User: The target is a response regulator transcription factor from Actinomycetes, possibly just one domain: MLVDDEALMRSGLSLMLDGAAGMRVVAQAANGREAVHTLATRDDIDVVLMDIRMPVLDGIGALRMLPPSAPPVIVLTSFDTDTYVLDALRAGAAGFLLKSASPGAIVAAVAGAPAVPARGDGGDGGDSAPAGPLGQLSAREREIAELVARGMSNPQIGATLFISLPTVKTHVTRIIDKLGVDNRVQVALAVVEDRQRPGTR

The starting minibinder is: SDEEIERLIEALRKEKDPERGIELGNALARRVDNKFADEVAEVLAKRIGTHGLYVFAPFRRNVPRANEKLIELLEAQ

Structure prediction before any mutation:
């Protein structure tokens, strides 16, 4: 995903990155708030390239709002100052680059950022039970299903995850459909039953 | 192996080309664990002081102590 308030910059980065080293640009955002919203609704984003200085919500503000499940974020900036490095690291950036970096350096950084192999030893090693009732859900859908099981309303879920009410409703509908249940009470029951399954822990 | 990781750290310490430095950093991040956290953080802290062209790319997930140590080293300057 590319996040920059300048459309020409987003177009230039897209030309540089799309198709390079097996990468695809699947989303763009014009500010930090749009970026946080898009990351809350999509699960096909492996890396974010994000500018610091943007209107509405800047890049550091957006980083602070992202959950631990978010993809790695590389901050991209026009300025070479040490103050942004510390702020970015504290906010949880995976790295930072100057916009003046060579195309090769930018490609290398973005291509390498999702390179932490999910070797699969943590979640899919042997007798792990990813095939439980919640195994069909994405990581984001599972987060929402857990909040539903706590008895949170859709507005409360939206406030907790920094997503709009229509987006929460869309996710709840997809969860209901994937689980093959009829309503959100049955989603909550499915979560409780999954916690009690042998091999889910 | 530990020897391979130490060779990558030393190669990264000496590398002056930003693109090559990022490639070495990414290769290192795929292999390193927390036992090398202090050494990695020291190398990254020195490299950040030269034009700010560094990716502390995926070390955060594999080597969380390296990020904490890097912040400490940068604050001490």
């Amino acid at each position: 995903m590319l996040v920059d308030d300048e459309a020409l910059m987003r177009s230039g980065l897209s030309l540089m990155l799309d198709g390079a080293a097996g990468m695809r640009v699947v989303a763009q955002a014009a500010n930090g708030r749009e970026a946080v919203h898009t990351l809350a609704t999509r699960d096909d984003i492996d890396v974010v390239l994000m500018d610091i200085r943007m209107p509405v919500l800047d890049g550091i503000g957006a980083l602070r709002m992202l959950p631990p499940s978010a993809p790695p974020v590389i901050v991209l900036t026009s300025f070479d100052t040490d103050t942004y490095v510390l702020d970015a690291l504290r906010a949880g950036a995976a790295g930072f680059l100057l916009k003046s970096a060579s195309p090769g350096a930018i490609v290398a950084a973005v291509a390498g950022a999702p390179a932490v192999p999910a070797r699969g030893d943590g979640g899919d090693g042997g007798d792990s039970a990813p095939a439980g009732p919640l195994g069909q859900l994405s990581a984001r859908e599972r987060e929402i299903a857990e909040l539903v099981a706590r008895g949170m309303s859709n507005p409360q879920i939206g406030a907790t995850l920094f997503i709009s009410l229509p987006t929460v409703k869309t996710h709840v509908t997809r969860i209901i459909d994937k689980l093959g249940v009829d309503n959100r009470v049955q989603v909550a029951l499915a979560v409780v039953e999954d916690r009690q399954r042998p091999g889910t822990r | 192996s530990d020897e391979e990781i130490e060779r990558l750290i030393e190669a990264l310490r000496k590398e002056k080309d930003p693109e090559r430095g990022i490639e070495l950093g990414n290769a290192l991040a795929r292999r390193v664990d927390n036992k090398f956290a202090d050494e990695v953080a020291e190398v990254l802290a020195k490299r950040i002081g030269t034009h700010g062209l560094y990716v502390f790319a995926p070390f955060r997930r594999n080597v969380p102590r390296a990020n904490e140590k890097l912040i400490e080293l940068l604050e001490a300057q």

Where do they meet?

Model: Binder I22 rests against target A105, A108 and A109. Binder Y54 and A57 form backbone hydrogen bonds with target F96 and A94, while the binder's fifth helix covers target L86 and L89. All structures and outcomes here are computed, not measured.

User: Does R61I help or hinder binding?

Model: Neither, by prediction, so the starting design remains the reference. In the binder's fourth helix, arginine leans on target V116, whereas isoleucine meets P114 and P117, apparently an even trade.

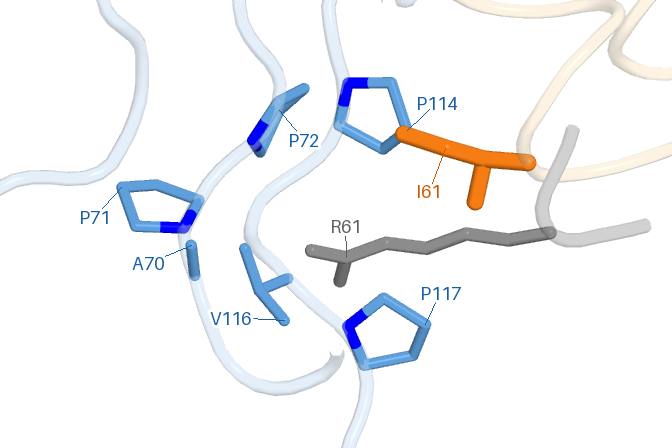
R61I near target P114, V116 and P117, with the old side chain gray, the new one orange and target residues blue. In every panel, a dashed line is a polar contact in that particular model; a bond that most other predictions lack is treated as absent in the text.

User: Should Y54M go into affinity maturation?

Model: It is optional; predicted binding is about unchanged, and the reference stays. The binder repositions, but this loop residue keeps its backbone hydrogen bond to target F96, which needs no particular side chain.

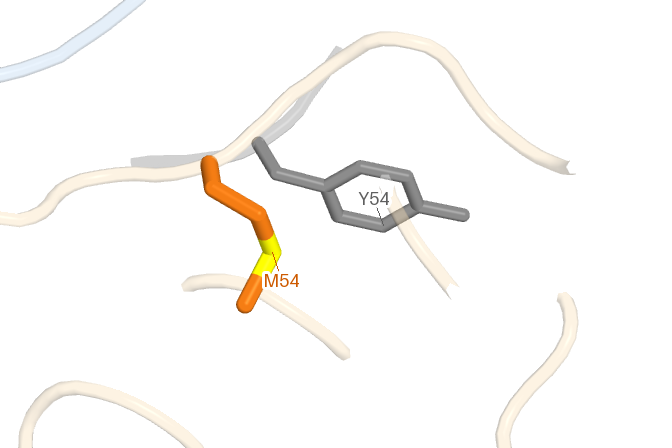
Y54M, with the old binder overlaid on the new pose and no target residue near enough to draw.

User: Would I22W+H51R be an upgrade?

Model: No, a predicted downgrade, and the variant cannot be placed reliably. In the second helix, I22 fits against target A105, A108 and A109, where tryptophan may be too bulky. H51 has no consistent contact, but either swap could be responsible.

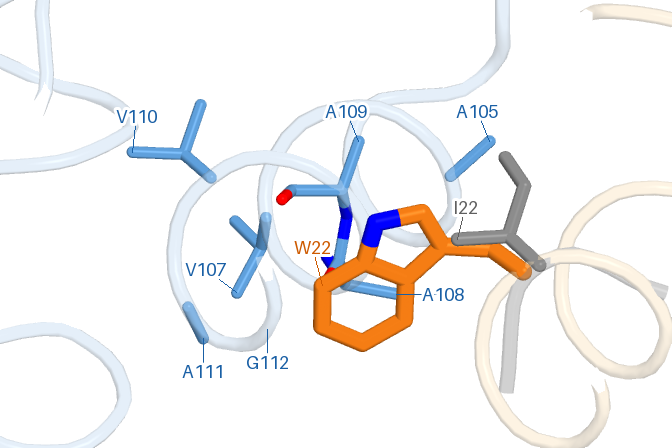
I22W overlaid on the earlier pose, near target A105, A108 and A109.

User: Is N26W+N67M a stronger binder than the reference?

Model: No, it is modelled as equivalent and is not kept. Tryptophan extends the second helix's contact from target G112 to A113, while position 67 only grazes target L89 either way. The binder resettles, and its R60 gains hydrogen bonds to the target backbone, without net benefit.

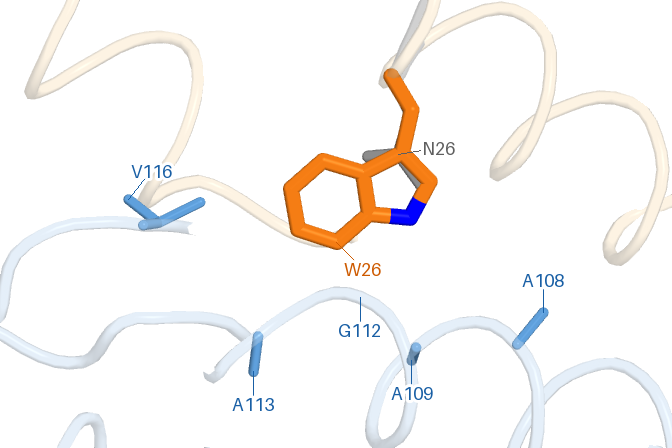
N26W near target G112 and A113, with the old binder overlaid on the new pose.

User: Does A57Y+P58R give better affinity?

Model: No, poorer predicted affinity, with no dependable binding geometry. In the reference, binder A57 bonds to target A94 through its backbone, and P58 touches target V116. Larger side chains may crowd this end of the fourth helix, though their effects cannot be separated.

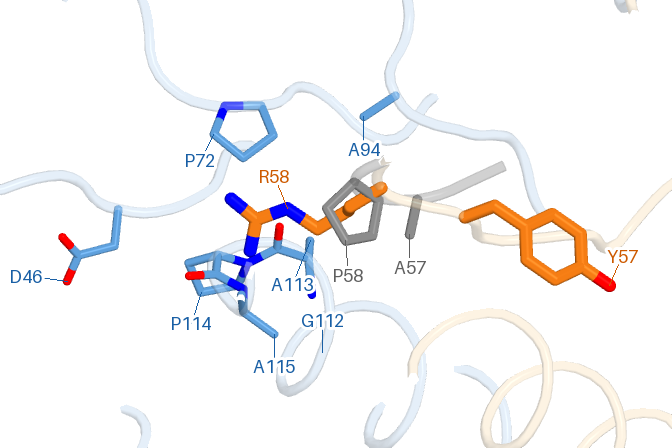
A57Y+P58R overlaid on the earlier pose, near target P72, A94 and A113.

User: What is your verdict on A27L?

Model: A predicted help, making it the new reference. Alanine in the second helix has no lasting contact, but leucine reaches target G151 and A188. The binder moves, and its E4 now hydrogen-bonds to target N183 and Q186 and touches L189. The longer nonpolar side chain seems to anchor a second patch.

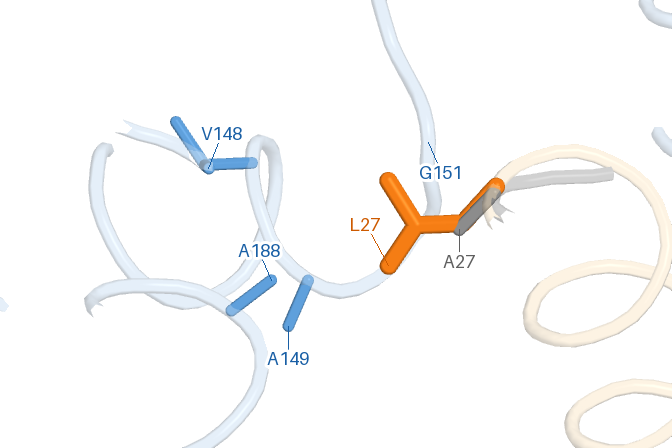
A27L near target G151 and A188, with the old binder overlaid on the new pose.

User: Should S1G+Y54F go forward?

Model: Yes; the pair is predicted to boost binding and joins the reference. Phenylalanine keeps the backbone bond to target F96 and trades contact with V85 for L89 and G95, nonpolar surroundings that may suit a ring without a hydroxyl. The binder's first residue brushes target G123 and D124 instead of G126. Neither swap can take sole credit.

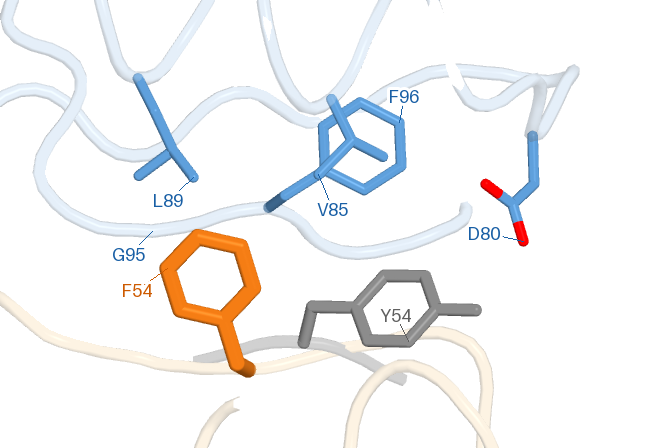
Y54F near target V85, L89, G95 and F96.

User: Suppose someone swaps in E19Y+R20I. Is that an upgrade?

Model: No, a large predicted downgrade, leaving the binder's placement uncertain. In the reference's second helix, E19 lies against target G104 and A105, and R20 against target R195. Removing that like-charge pairing sounds attractive, but tyrosine may not fit, or isoleucine may suit the polar surroundings poorly.

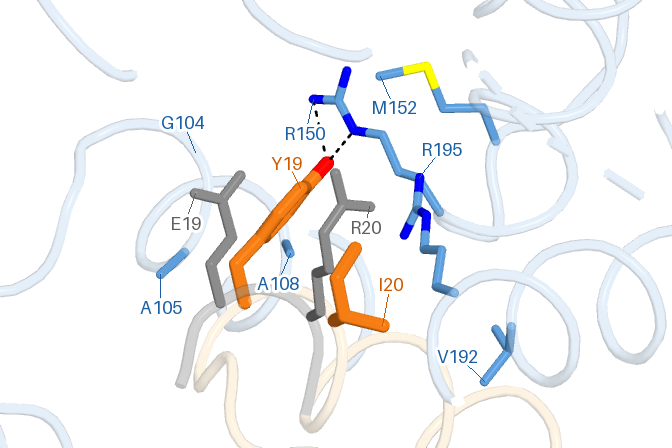
E19Y+R20I near target G104, A105 and R195.

User: Does K14R+L53Q bind more strongly?

Model: Yes, it is predicted to be stronger and becomes the reference. In the binder's loop, glutamine preserves leucine's contact with target L97 and adds a hydrogen bond to the L98 backbone. Binder E19 also gains one to target S102. Position 14, in the first helix, only skims target Q196 either way, so glutamine is the likelier contributor, though it is not tested alone.

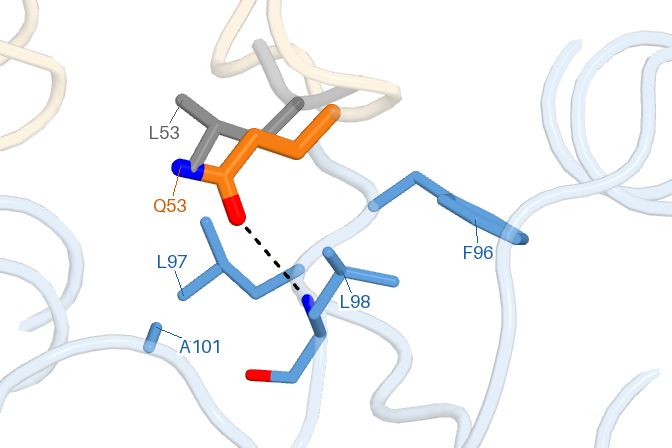
L53Q near target L97 and L98.

User: Does R31F improve affinity?

Model: Yes, predicted affinity improves, and the swap is kept. This second-helix position gives up a salt bridge to target D121, retains V185 and gains A118. Binder R30 moves its hydrogen bonding from target G151 to A118, and binder G1 bonds to target G123. Nonpolar contact seems worth more here than the charge pair.

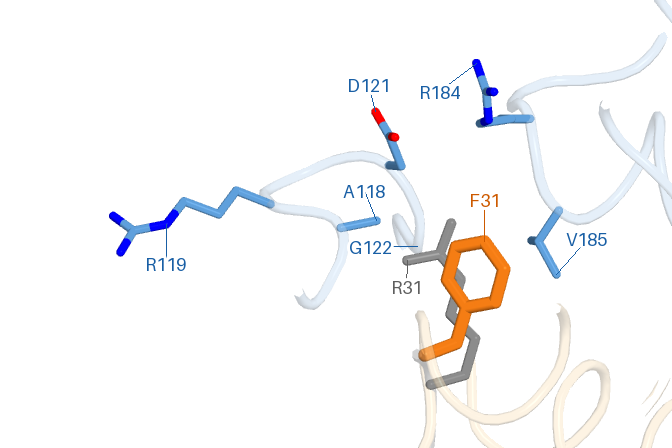
R31F near target A118, D121 and V185.

User: Is A57G a help or a hindrance?

Model: A predicted hindrance. The backbone bond to target A94 survives, but alanine's snug contact with target A94 and A113 disappears, as does binder Q53's hydrogen bond to target L98. The methyl group probably fills a small space and steadies the helix.

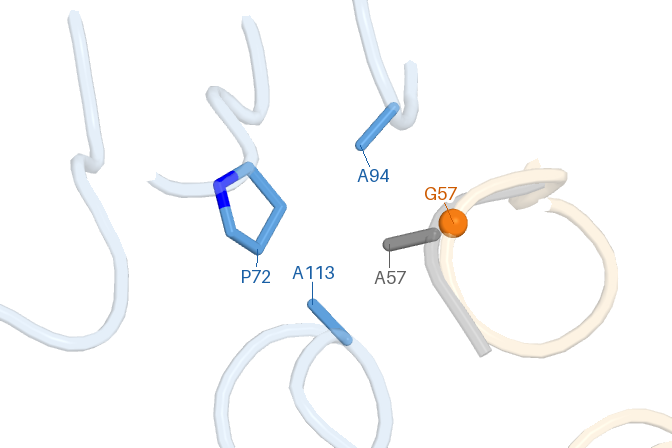
A57G near target P72, A94 and A113.

User: Should E23Q+A57G enter the next round?

Model: No; the pair is predicted to undermine binding. In the second helix, neutral glutamine still touches target R150 but loses glutamate's salt bridge. Glycine again forfeits contact with target A113, and may account for the decline, given its effect alone.

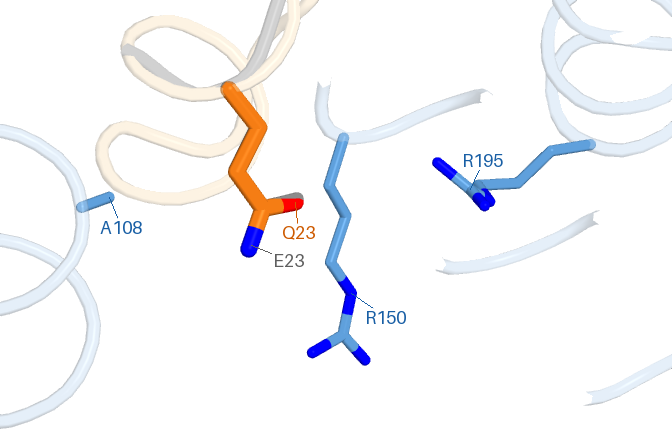
E23Q near target A108, R150 and R195.

User: Would E23Q alone be an upgrade?

Model: No, more of a wash in the predictions, so the reference stands. The salt bridge to target R150 goes, and binder R30 and F31 lose touch with target A118. That charge pair appears dispensable, which points to glycine in the previous variant.

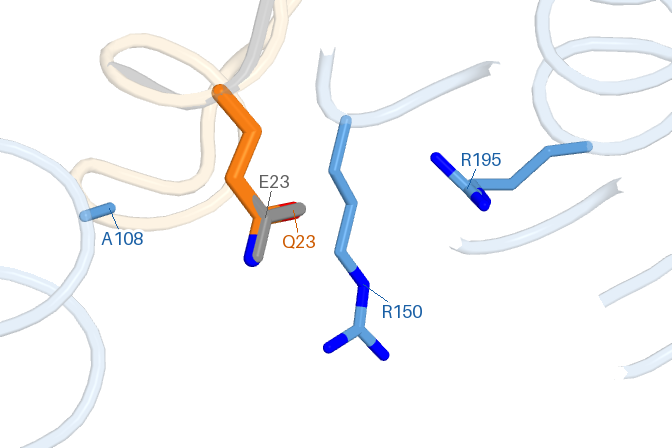
E23Q beside target R150, with A108 and R195 also drawn.

User: Is A57W+R61K stronger than the reference?

Model: No, it is predicted to be far weaker. Tryptophan keeps the backbone bond to target A94 and spreads across P72, I74 and V110 through G112, while lysine loses arginine's faint contact with target A115. Meanwhile, binder L27 leaves target A149 and A188. The big ring may pry the binder off its second patch, though lysine's share is unknown.

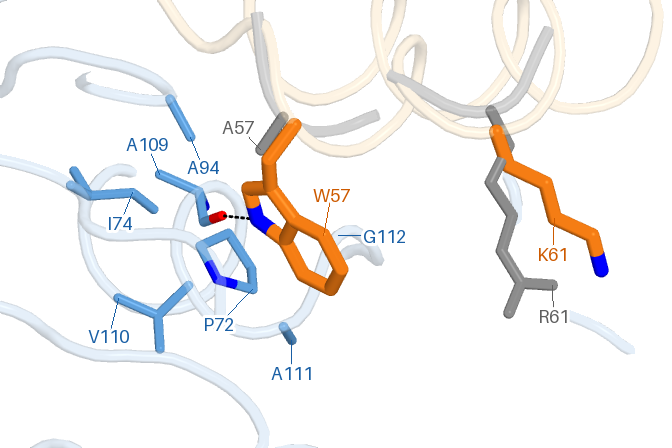
A57W near target P72, I74, A94 and V110.

User: Does N67V give better affinity?

Model: No, computed affinity is poorer. Both side chains merely graze target L89 from the fifth helix, so local contacts do not explain it. Elsewhere, binder F56 and R60 gain contact with target L89, while binder G1 and R30 lose their backbone bonds to target G123 and A118.

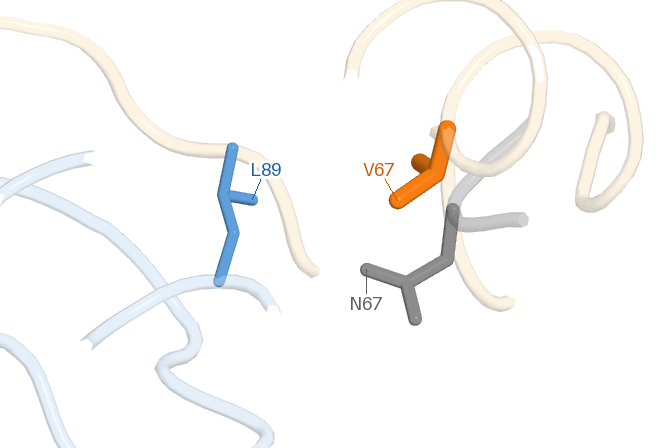
N67V near target L89.

User: Which design comes out best overall?

Model: The one carrying S1G+K14R+A27L+R31F+L53Q+Y54F, which is predicted to bind far better than the start, with a confidently modelled interface: GDEEIERLIEALRREKDPERGIELGNLLARFVDNKFADEVAEVLAKRIGTHGQFVFAPFRRNVPRANEKLIELLEAQ

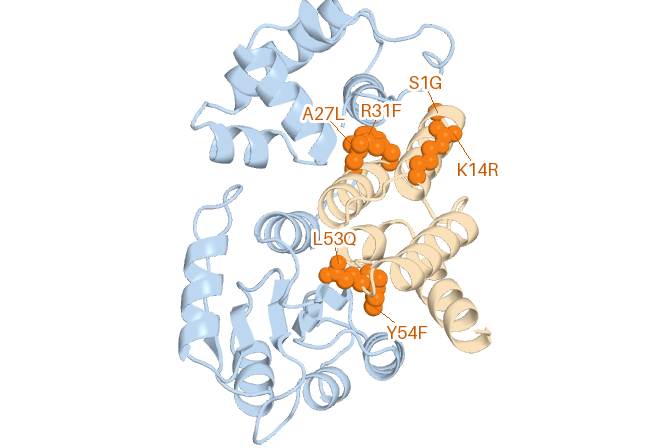
The final complex, with the target pale blue, the binder pale orange and side chains that differ from the start as orange spheres.

User: So what does this target want from a binder?

Model: The predictions favor covering two patches. On the first, binder I22 meets target A105, A108 and A109, while F54, L70, I71 and L74 give nonpolar cover to target L86 and L89. Binder F54, F56 and A57 form backbone bonds with target F96 and A94, and polar Q53 reaches the target L98 backbone.

On the second, they favor hydrophobic side chains: leucine at binder position 27 against target A149, G151 and A188, and phenylalanine at 31 against target A118 and V185. The salt bridges from binder positions 23 and 31 appear expendable.

Keep alanine at binder position 57, and avoid glycine there and valine at 67. Be wary of large aromatics at 19, 22 and 57, though each fares poorly only in variants that carry a second swap.